# Changing a nanobody against a DUF4363 protein

The target is a DUF4363 domain-containing protein from a Pyrinomonadaceae bacterium, possibly a single domain of it.

Target sequence: MKKLLLPIALLSCLAFAGCSKDAEIESFITEFETVTQTMTSKIESGDAEGAKKVFDEKKESLKASWDGIKGARGFQVSEESKKKLMASVTKNVTALSGAVMKGAMKGGNANDMKSLLKEYQDIFKM

Starting nanobody: QVQLQESGGGLVQAGGSLRLSCAASGSISGFVAMGWYRQAPGKQREFVAISVVELIFYAGSVKGRFTISRDNAKNTVYLQMNSLEPEDTAVYYCNVHRADGEYWGQGTQVTVSA

Co-folded model of the target and the binder:
């Protein structure tokens, strides 16, 4: 840390060192929620092909974004950001998974829906 | 119809531990998610922990203190609660998701005294 930046370094450390991962988390949440909720809506309306297209378009971006935040150290991430991330992920993954399983039980495109769910959940396994 | 039976609640001193169990009975194949929520008096029900297919998630307030696990052979989900605090006092509800819908238990009271 440079001496000239001591006051700026305190603000910059909060904004730069720790809060830069907070900004990455917010960016992930925004994209993740948009993609996941769109997929859930399409599956609930019977549009499994549309849900797959939405996922395929965004899966590499989501995977890269998740990989960038999952290794973040505690001092790099505020407790508020961690809470918001976990609340968003748990709620939306559960909703999508439920919609996929419900659609698969109805018999239409069951293998495609289950394969889509497996690909989707692989984002979080890495 | 799925029936859920919670057990393991009770009164415990701060710093103590409890293990909650929730056994699902009936036609139970195809559970997507099994988890725990809680509701303190005058508050909204809040997320605690959930097992979704192969993924596990925790609320930040309980991470490191609580551990969720499943025994798929018994169709039972557990919540091991360590280092309990008075703020953990609530009715704890088992929640399961199947493809055909969502099911809730009746709840088990957990009371943590100072």
């Amino acid at each position: 840390m440079k001496k000239l930046l001591l006051p700026i370094a305190l603000l910059s450390c909060l904004a730069f060192a720790g809060c830069s991962k907070d900004a990455e988390i917010e960016s992930f949440i925004t994209e993740f929620e948009t993609v996941t909720q769109t997929m859930t809506s399409k599956i609930e309306s019977g549009d499994a092909e549309g849900a797959k297209k939405v996922f395929d378009e965004k899966k590499e971006s989501l995977k890269a974004s998740w990989d960038g935040i999952k290794g973040a150290r505690g001092f790099q991430v505020s407790e508020e950001s961690k809470k918001k991330l976990m609340a968003s992920v748990t709620k939306n993954v559960t909703a999508l998974s439920g919609a996929v399983m419900k659609g698969a039980m109805k018999g239409g495109n069951a293998n495609d829906m289950k394969s889509l769910l497996k690909e989707y959940q692989d984002i979080f396994k890495m | 119809q799925v029936q859920l039976q919670e057990s393991g609640g009770g009164l415990v001193q701060a710093g103590g531990s409890l293990r909650l169990s929730c056994a699902a009975s009936g036609s139970i194949s195809g559970f997507v998610a099994m988890g725990w929520y809680r509701q303190a008096p005058g508050k909204q029900r809040e997320f605690v922990a959930i097992s979704v297919v192969e993924l596990i998630f925790y609320a930040g307030s309980v991470k490191g203190r609580f551990t969720i696990s499943r025994d798929n052979a018994k169709n039972t989900v557990y919540l091991q609660m360590n280092s309990l605090e008075p703020e953990d006092t609530a009715v704890y509800y088992c929640n399961v998701h199947r493809a055909d819908g969502e099911y809730w238990g009746q709840g088990t009271q957990v009371t943590v005294s100072a």

The site is largely helical, mixing hydrophobic target residues (W66, M86, V89, V93, M101, F124) with polar ones (T90, T94, S97, Q121, K125). The nanobody meets it with all three CDR loops and is numbered sequentially, not by an antibody scheme.

All structures and binding effects here are model predictions, not experimental findings. Each mutant is made from the baseline, the best design so far, and compared with it.

## V52W/L55D

Does V52W/L55D improve recognition of the target?

Prediction: No, recognition worsens. In the baseline's CDR2, V52 grazes target V93, T94, S97 and Q121, while L55 rests on target F124. The mutant cannot be placed reliably. Tryptophan may crowd the helix, or aspartate may suit the aromatic neighbour poorly.

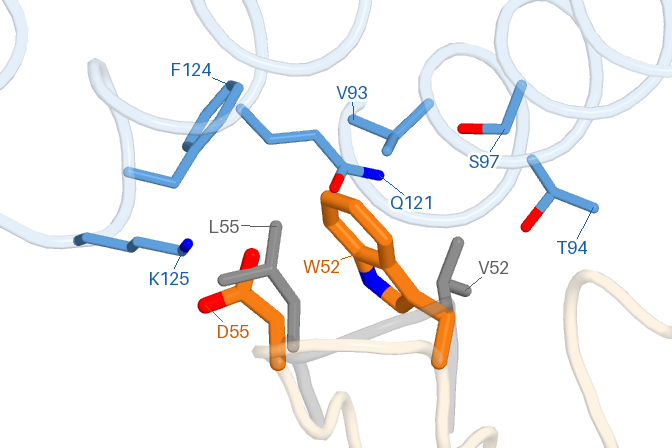
V52W/L55D overlaid on the earlier pose near target V93, Q121 and F124, with old side chains gray, new ones orange and target residues blue. These views use one predicted model apiece and draw its polar contacts as dashes; the text follows the consensus of the predictions, so the two can differ.

## V53Y

Does binding rise after V53Y?

Prediction: No, it falls. The nanobody's V53 lies against target Q121, and with tyrosine no dependable pose emerges. The ring may be too bulky here.

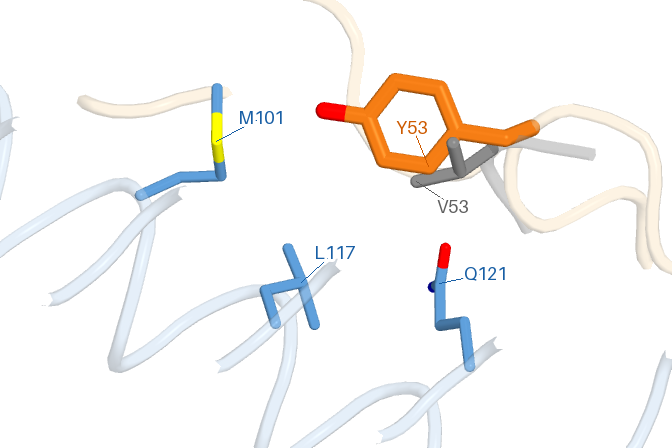
V53Y overlaid on the earlier pose, with target M101, L117 and Q121.

## V32K/F57V

Does V32K/F57V compromise binding?

Prediction: Yes, it does. V32 in CDR1 contacts target S97 and M101, and F57 in CDR2 covers target M86 and V89. The mutant's placement is uncertain. One change puts charge beside a methionine and the other shrinks a hydrophobic contact, so either could be responsible.

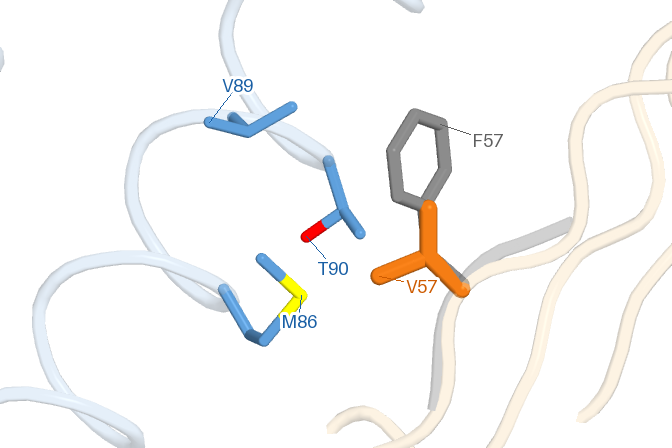
F57V overlaid on the earlier pose, with target M86, V89 and T90.

## V52T

Is V52T tolerated without loss of affinity?

Prediction: No, affinity is lost. The baseline's V52 only brushes target V93 and its neighbours, yet threonine leaves the pose unresolved. The two side chains are similar in shape, which suggests that a hydroxyl is unwelcome here.

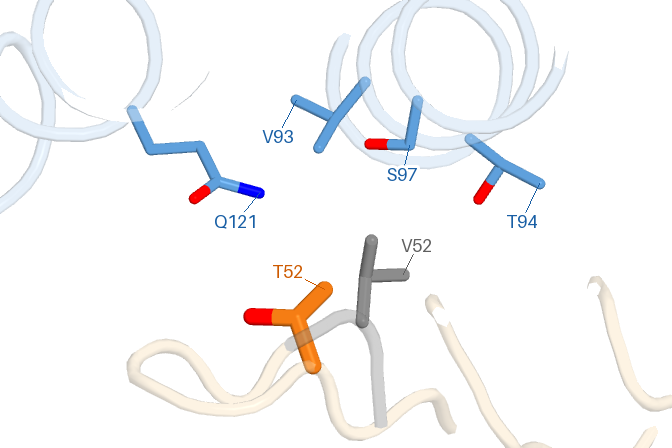
V52T with target V93, T94, S97 and Q121.

## I50P

True or false: I50P would outperform the baseline in binding.

Prediction: False, it would underperform. I50, at the start of CDR2, sits against target T90, and the mutant finds no convincing pose. Proline probably both removes that packing and distorts the strand leading into the loop.

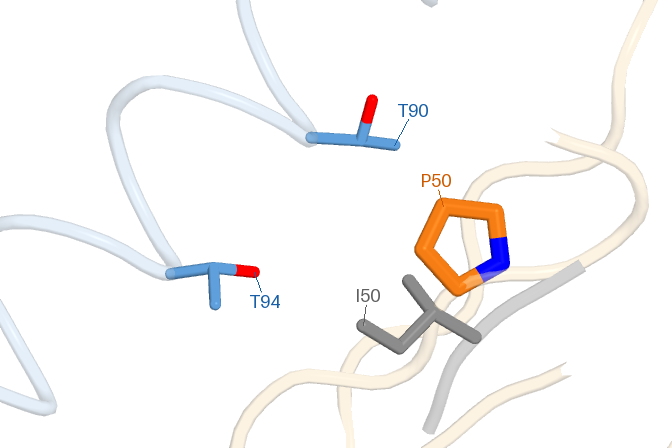
I50P overlaid on the earlier pose, with target T90 and T94.

## V52I

Is V52I worse at binding than the baseline?

Prediction: No, it's better. Where valine barely reaches, isoleucine settles against target V93. The nanobody's E54 also gains a backbone hydrogen bond to target Q121, and its F57 now reaches target W66 and F124. One extra carbon seems to fill a gap and seat the loop. V52I joins the baseline.

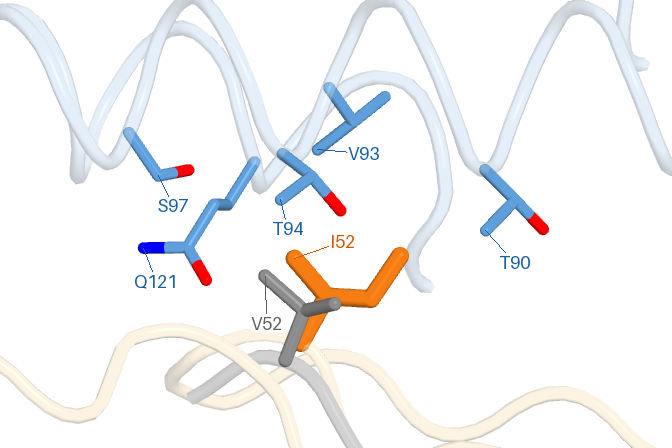
V52I with target T90, V93, T94, S97 and Q121.

## V53I/F57K

Does V53I/F57K improve recognition?

Prediction: No, recognition worsens sharply. The baseline's V53 contacts target Q121, and its F57 sits among target W66, M86, V89 and F124. The mutant has no trustworthy pose. Charge in that hydrophobic patch is the likelier cause, though neither change is isolated.

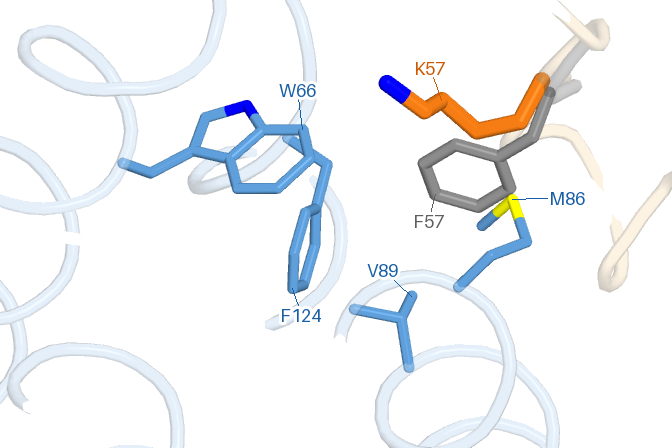
F57K overlaid on the earlier pose, with target W66, M86, V89 and F124.

## H97Q

Does binding rise after H97Q?

Prediction: No, it falls. H97 in CDR3 leans on target T94, and with glutamine the complex is poorly defined. A flat ring may steady this baseline better than a flexible amide.

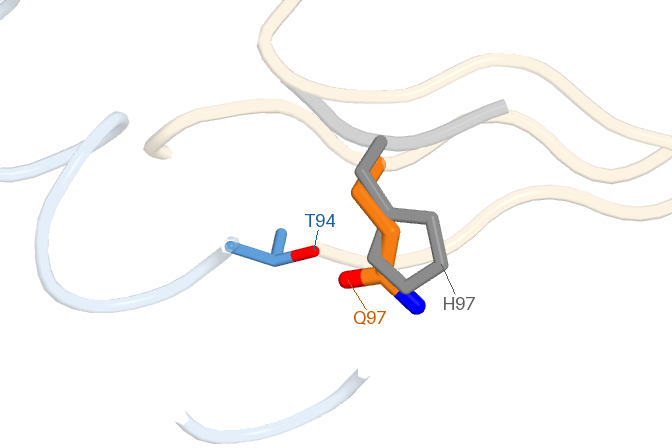
H97Q overlaid on the earlier pose, with target T94.

## G30S/V53D

Does G30S/V53D compromise binding?

Prediction: No, it's an improvement. In CDR1, G30 grazes target M101, while S30 makes no lasting contact. D53 keeps valine's packing on target Q121 and adds a hydrogen bond to it. That plausibly outweighs losing E54's backbone bond to Q121 and bringing nanobody E46 near the like-charged target E79, although S30 may contribute. Both changes are kept.

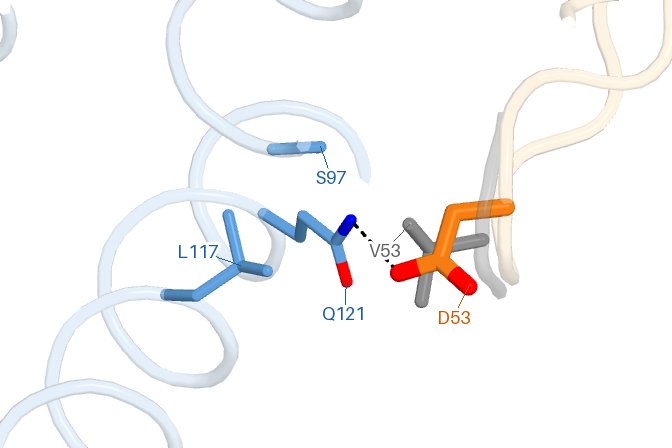
V53D with target S97, L117 and Q121.

## E54I/F57V

Is E54I/F57V tolerated without loss of affinity?

Prediction: No, much affinity is lost. Isoleucine trades E54's salt bridge with target K125 for packing on target K118 and Q121. V57 retains only M86 from phenylalanine's patch. The pose shifts: the nanobody's V32 gains contacts, but its I52, D53 and L55 lose some, including D53's hydrogen bond. The new packing apparently cannot replace what is lost.

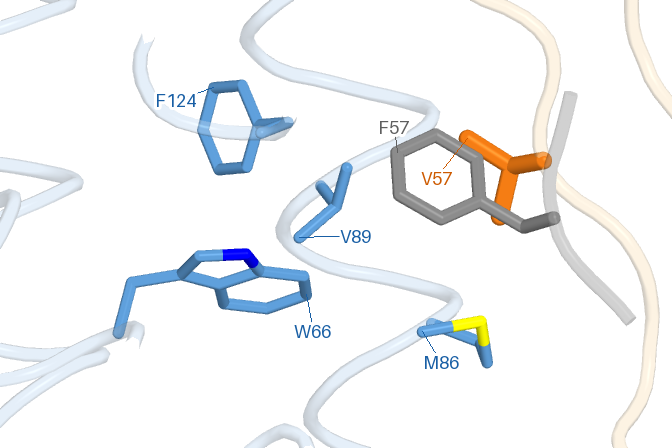
F57V with target W66, M86, V89 and F124.

## D100G

True or false: D100G would outperform the baseline.

Prediction: True, it would. Neither residue at this CDR3 position touches the target consistently, so direct contacts do not explain the gain. Elsewhere, the nanobody's D53 adds a hydrogen bond to target S97, and its E54 regains the backbone bond to target Q121. Altered loop flexibility or charge may help indirectly. D100G is carried forward.

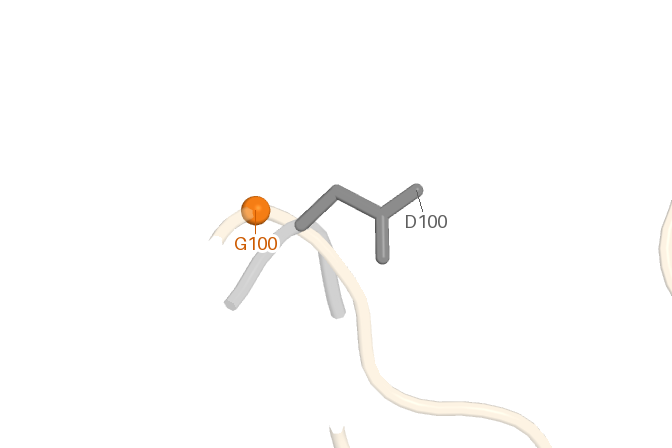
D100G, with no target residue close enough to be drawn.

## A99V

Is A99V worse at binding than the baseline?

Prediction: No, they're comparable. A99 in CDR3 skims target T94, whereas valine rests against target G98. That contact seems to add little, and alanine stays.

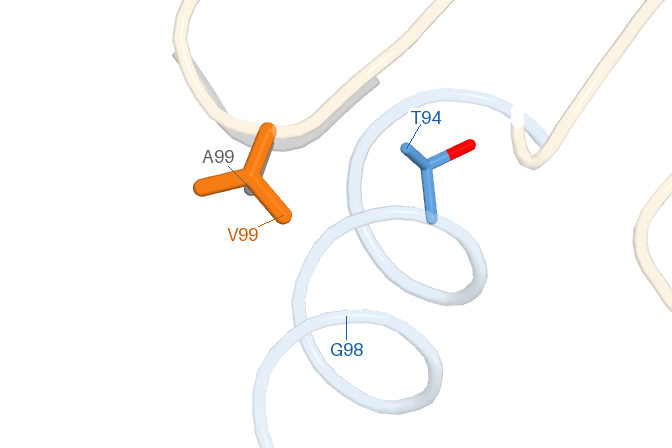
A99V with target T94 and G98.

## F57L

Does F57L improve recognition?

Prediction: No, recognition is far worse. Phenylalanine spans target W66, M86, V89 and F124, but leucine holds only M86. The nanobody also loses D53's bond to target S97, E54's backbone bond to target Q121 and its salt bridge with target K125. Hydrophobicity alone appears insufficient: the ring's reach probably anchors the whole loop.

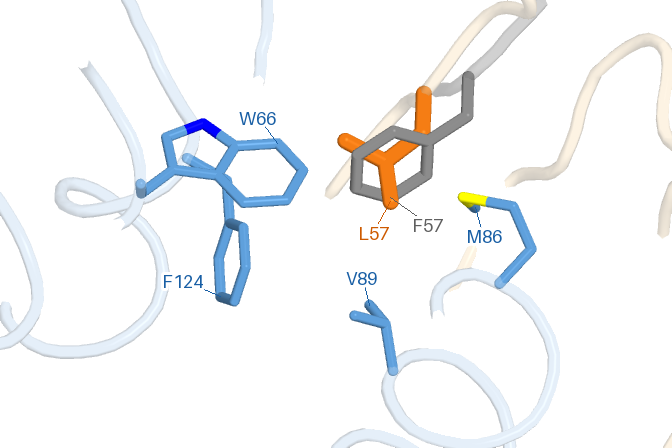
F57L with target W66, M86, V89 and F124.

## R98P

Does binding rise after R98P?

Prediction: No, it stays flat. Arginine and proline both make only glancing contact with target T94, suggesting that this CDR3 side chain contributes little. The baseline keeps R98.

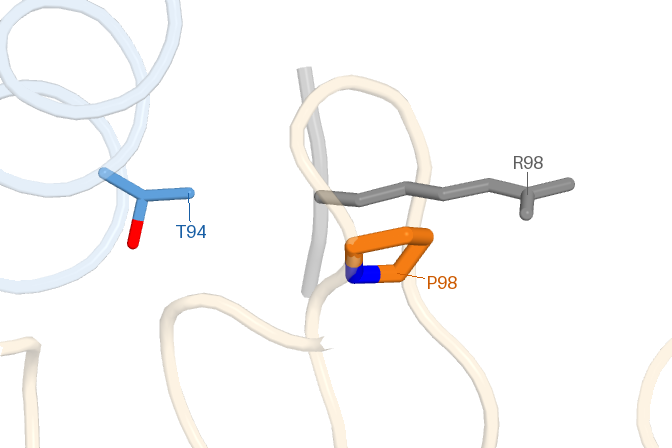
R98P with target T94.

## L55S/F57G

Does L55S/F57G compromise binding?

Prediction: Yes, severely. The baseline's L55 lies along target Q121, F124 and K125, sharing F124 with the ring of F57. With both side chains cut back, no reliable pose remains, presumably because the hydrophobic patch is left uncovered.

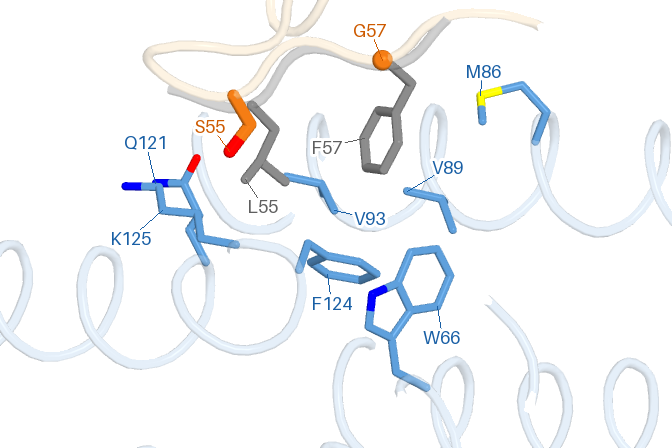
L55S/F57G overlaid on the earlier pose, with target residues including W66, M86, F124 and K125.

## I52V/D53V

Is I52V/D53V tolerated without loss of affinity?

Prediction: No, affinity drops steeply. The baseline's I52 contacts target V89, T90 and V93, while valine keeps only V93. V53 still touches target Q121 but cannot make aspartate's hydrogen bonds to it and to S97. Nanobody V32 gains contact with S97, apparently too little to compensate. Both reversions probably contribute.

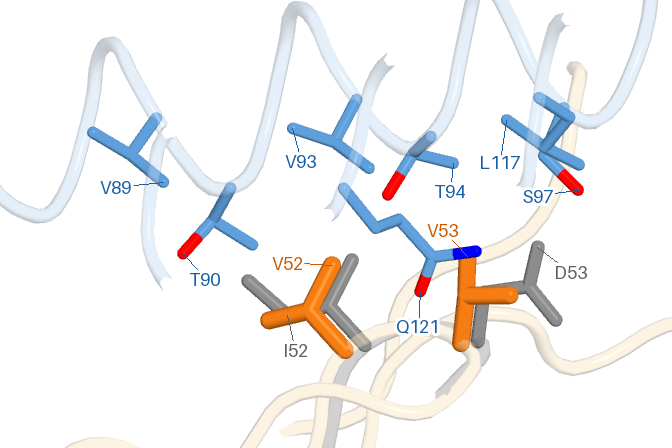
I52V/D53V with target residues including V89, T90, V93, S97 and Q121.

## A33V

True or false: A33V would outperform the baseline.

Prediction: False, it would underperform badly. A33 in CDR1 only just meets target T90 and T94, and the valine mutant cannot be placed with confidence. A light contact need not mean spare room, and a branched side chain may crowd the helix or nearby loops.

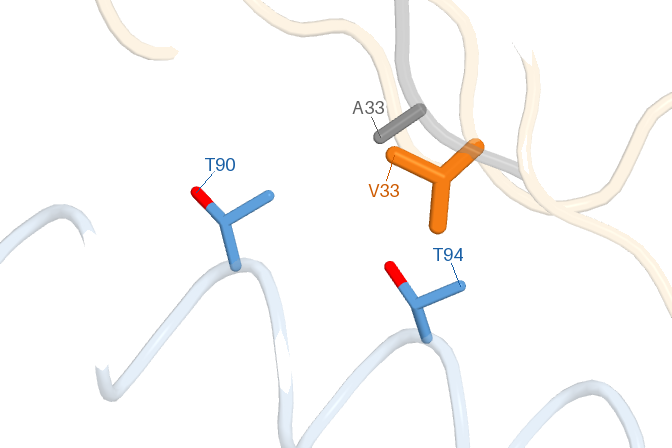
A33V with target T90 and T94.

## H97Q/A99V

Is H97Q/A99V worse at binding than the baseline?

Prediction: No, they're comparable. The nanobody's H97 contacts target T90 and T94, while Q97 keeps only T90, and V99 again meets target G98. H97Q alone hurt an earlier baseline, so either valine compensates or the intervening changes make histidine less important. Neither change is kept.

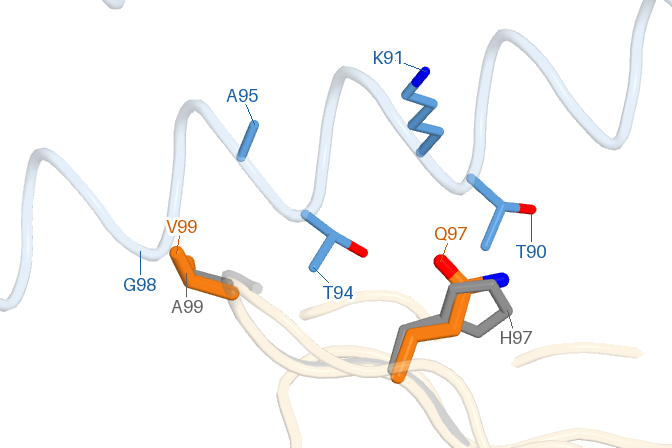
H97Q/A99V with target T90, K91, T94, A95 and G98.

## The resulting design

The best design carries G30S/V52I/V53D/D100G. It is predicted to bind far better than the starting nanobody, with a confidently modelled interface.

Final sequence: QVQLQESGGGLVQAGGSLRLSCAASGSISSFVAMGWYRQAPGKQREFVAISIDELIFYAGSVKGRFTISRDNAKNTVYLQMNSLEPEDTAVYYCNVHRAGGEYWGQGTQVTVSA

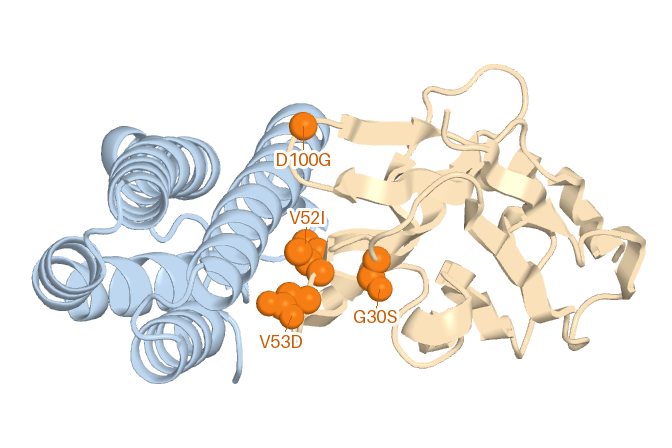
The whole final complex, with the target pale blue, the nanobody pale orange and side chains that differ from the start as orange spheres.

## What this target wants

The predictions favor an interface carried by CDR2. Its hydrophobic side needs phenylalanine at 57 across target W66, M86, V89 and F124, and isoleucine at 52 against target V89, T90 and V93. I50 on target T90 and L55 on target F124 flank them. Its polar side pairs D53 with target S97 and Q121, and E54 with target Q121 and K125, though the evidence for D53, E54 and L55 comes from paired changes.

Around this core, the nanobody's V32 and H97 rest on target T94, framework F47 covers target M86, and framework Q44 hydrogen bonds to target K83. Glycine is favored over aspartate at nanobody position 100, while 98 and 99 tolerate the changes tried.

The predictions argue against smaller or charged residues at 57, threonine at 52, tyrosine at 53, proline at 50 and added bulk at 33.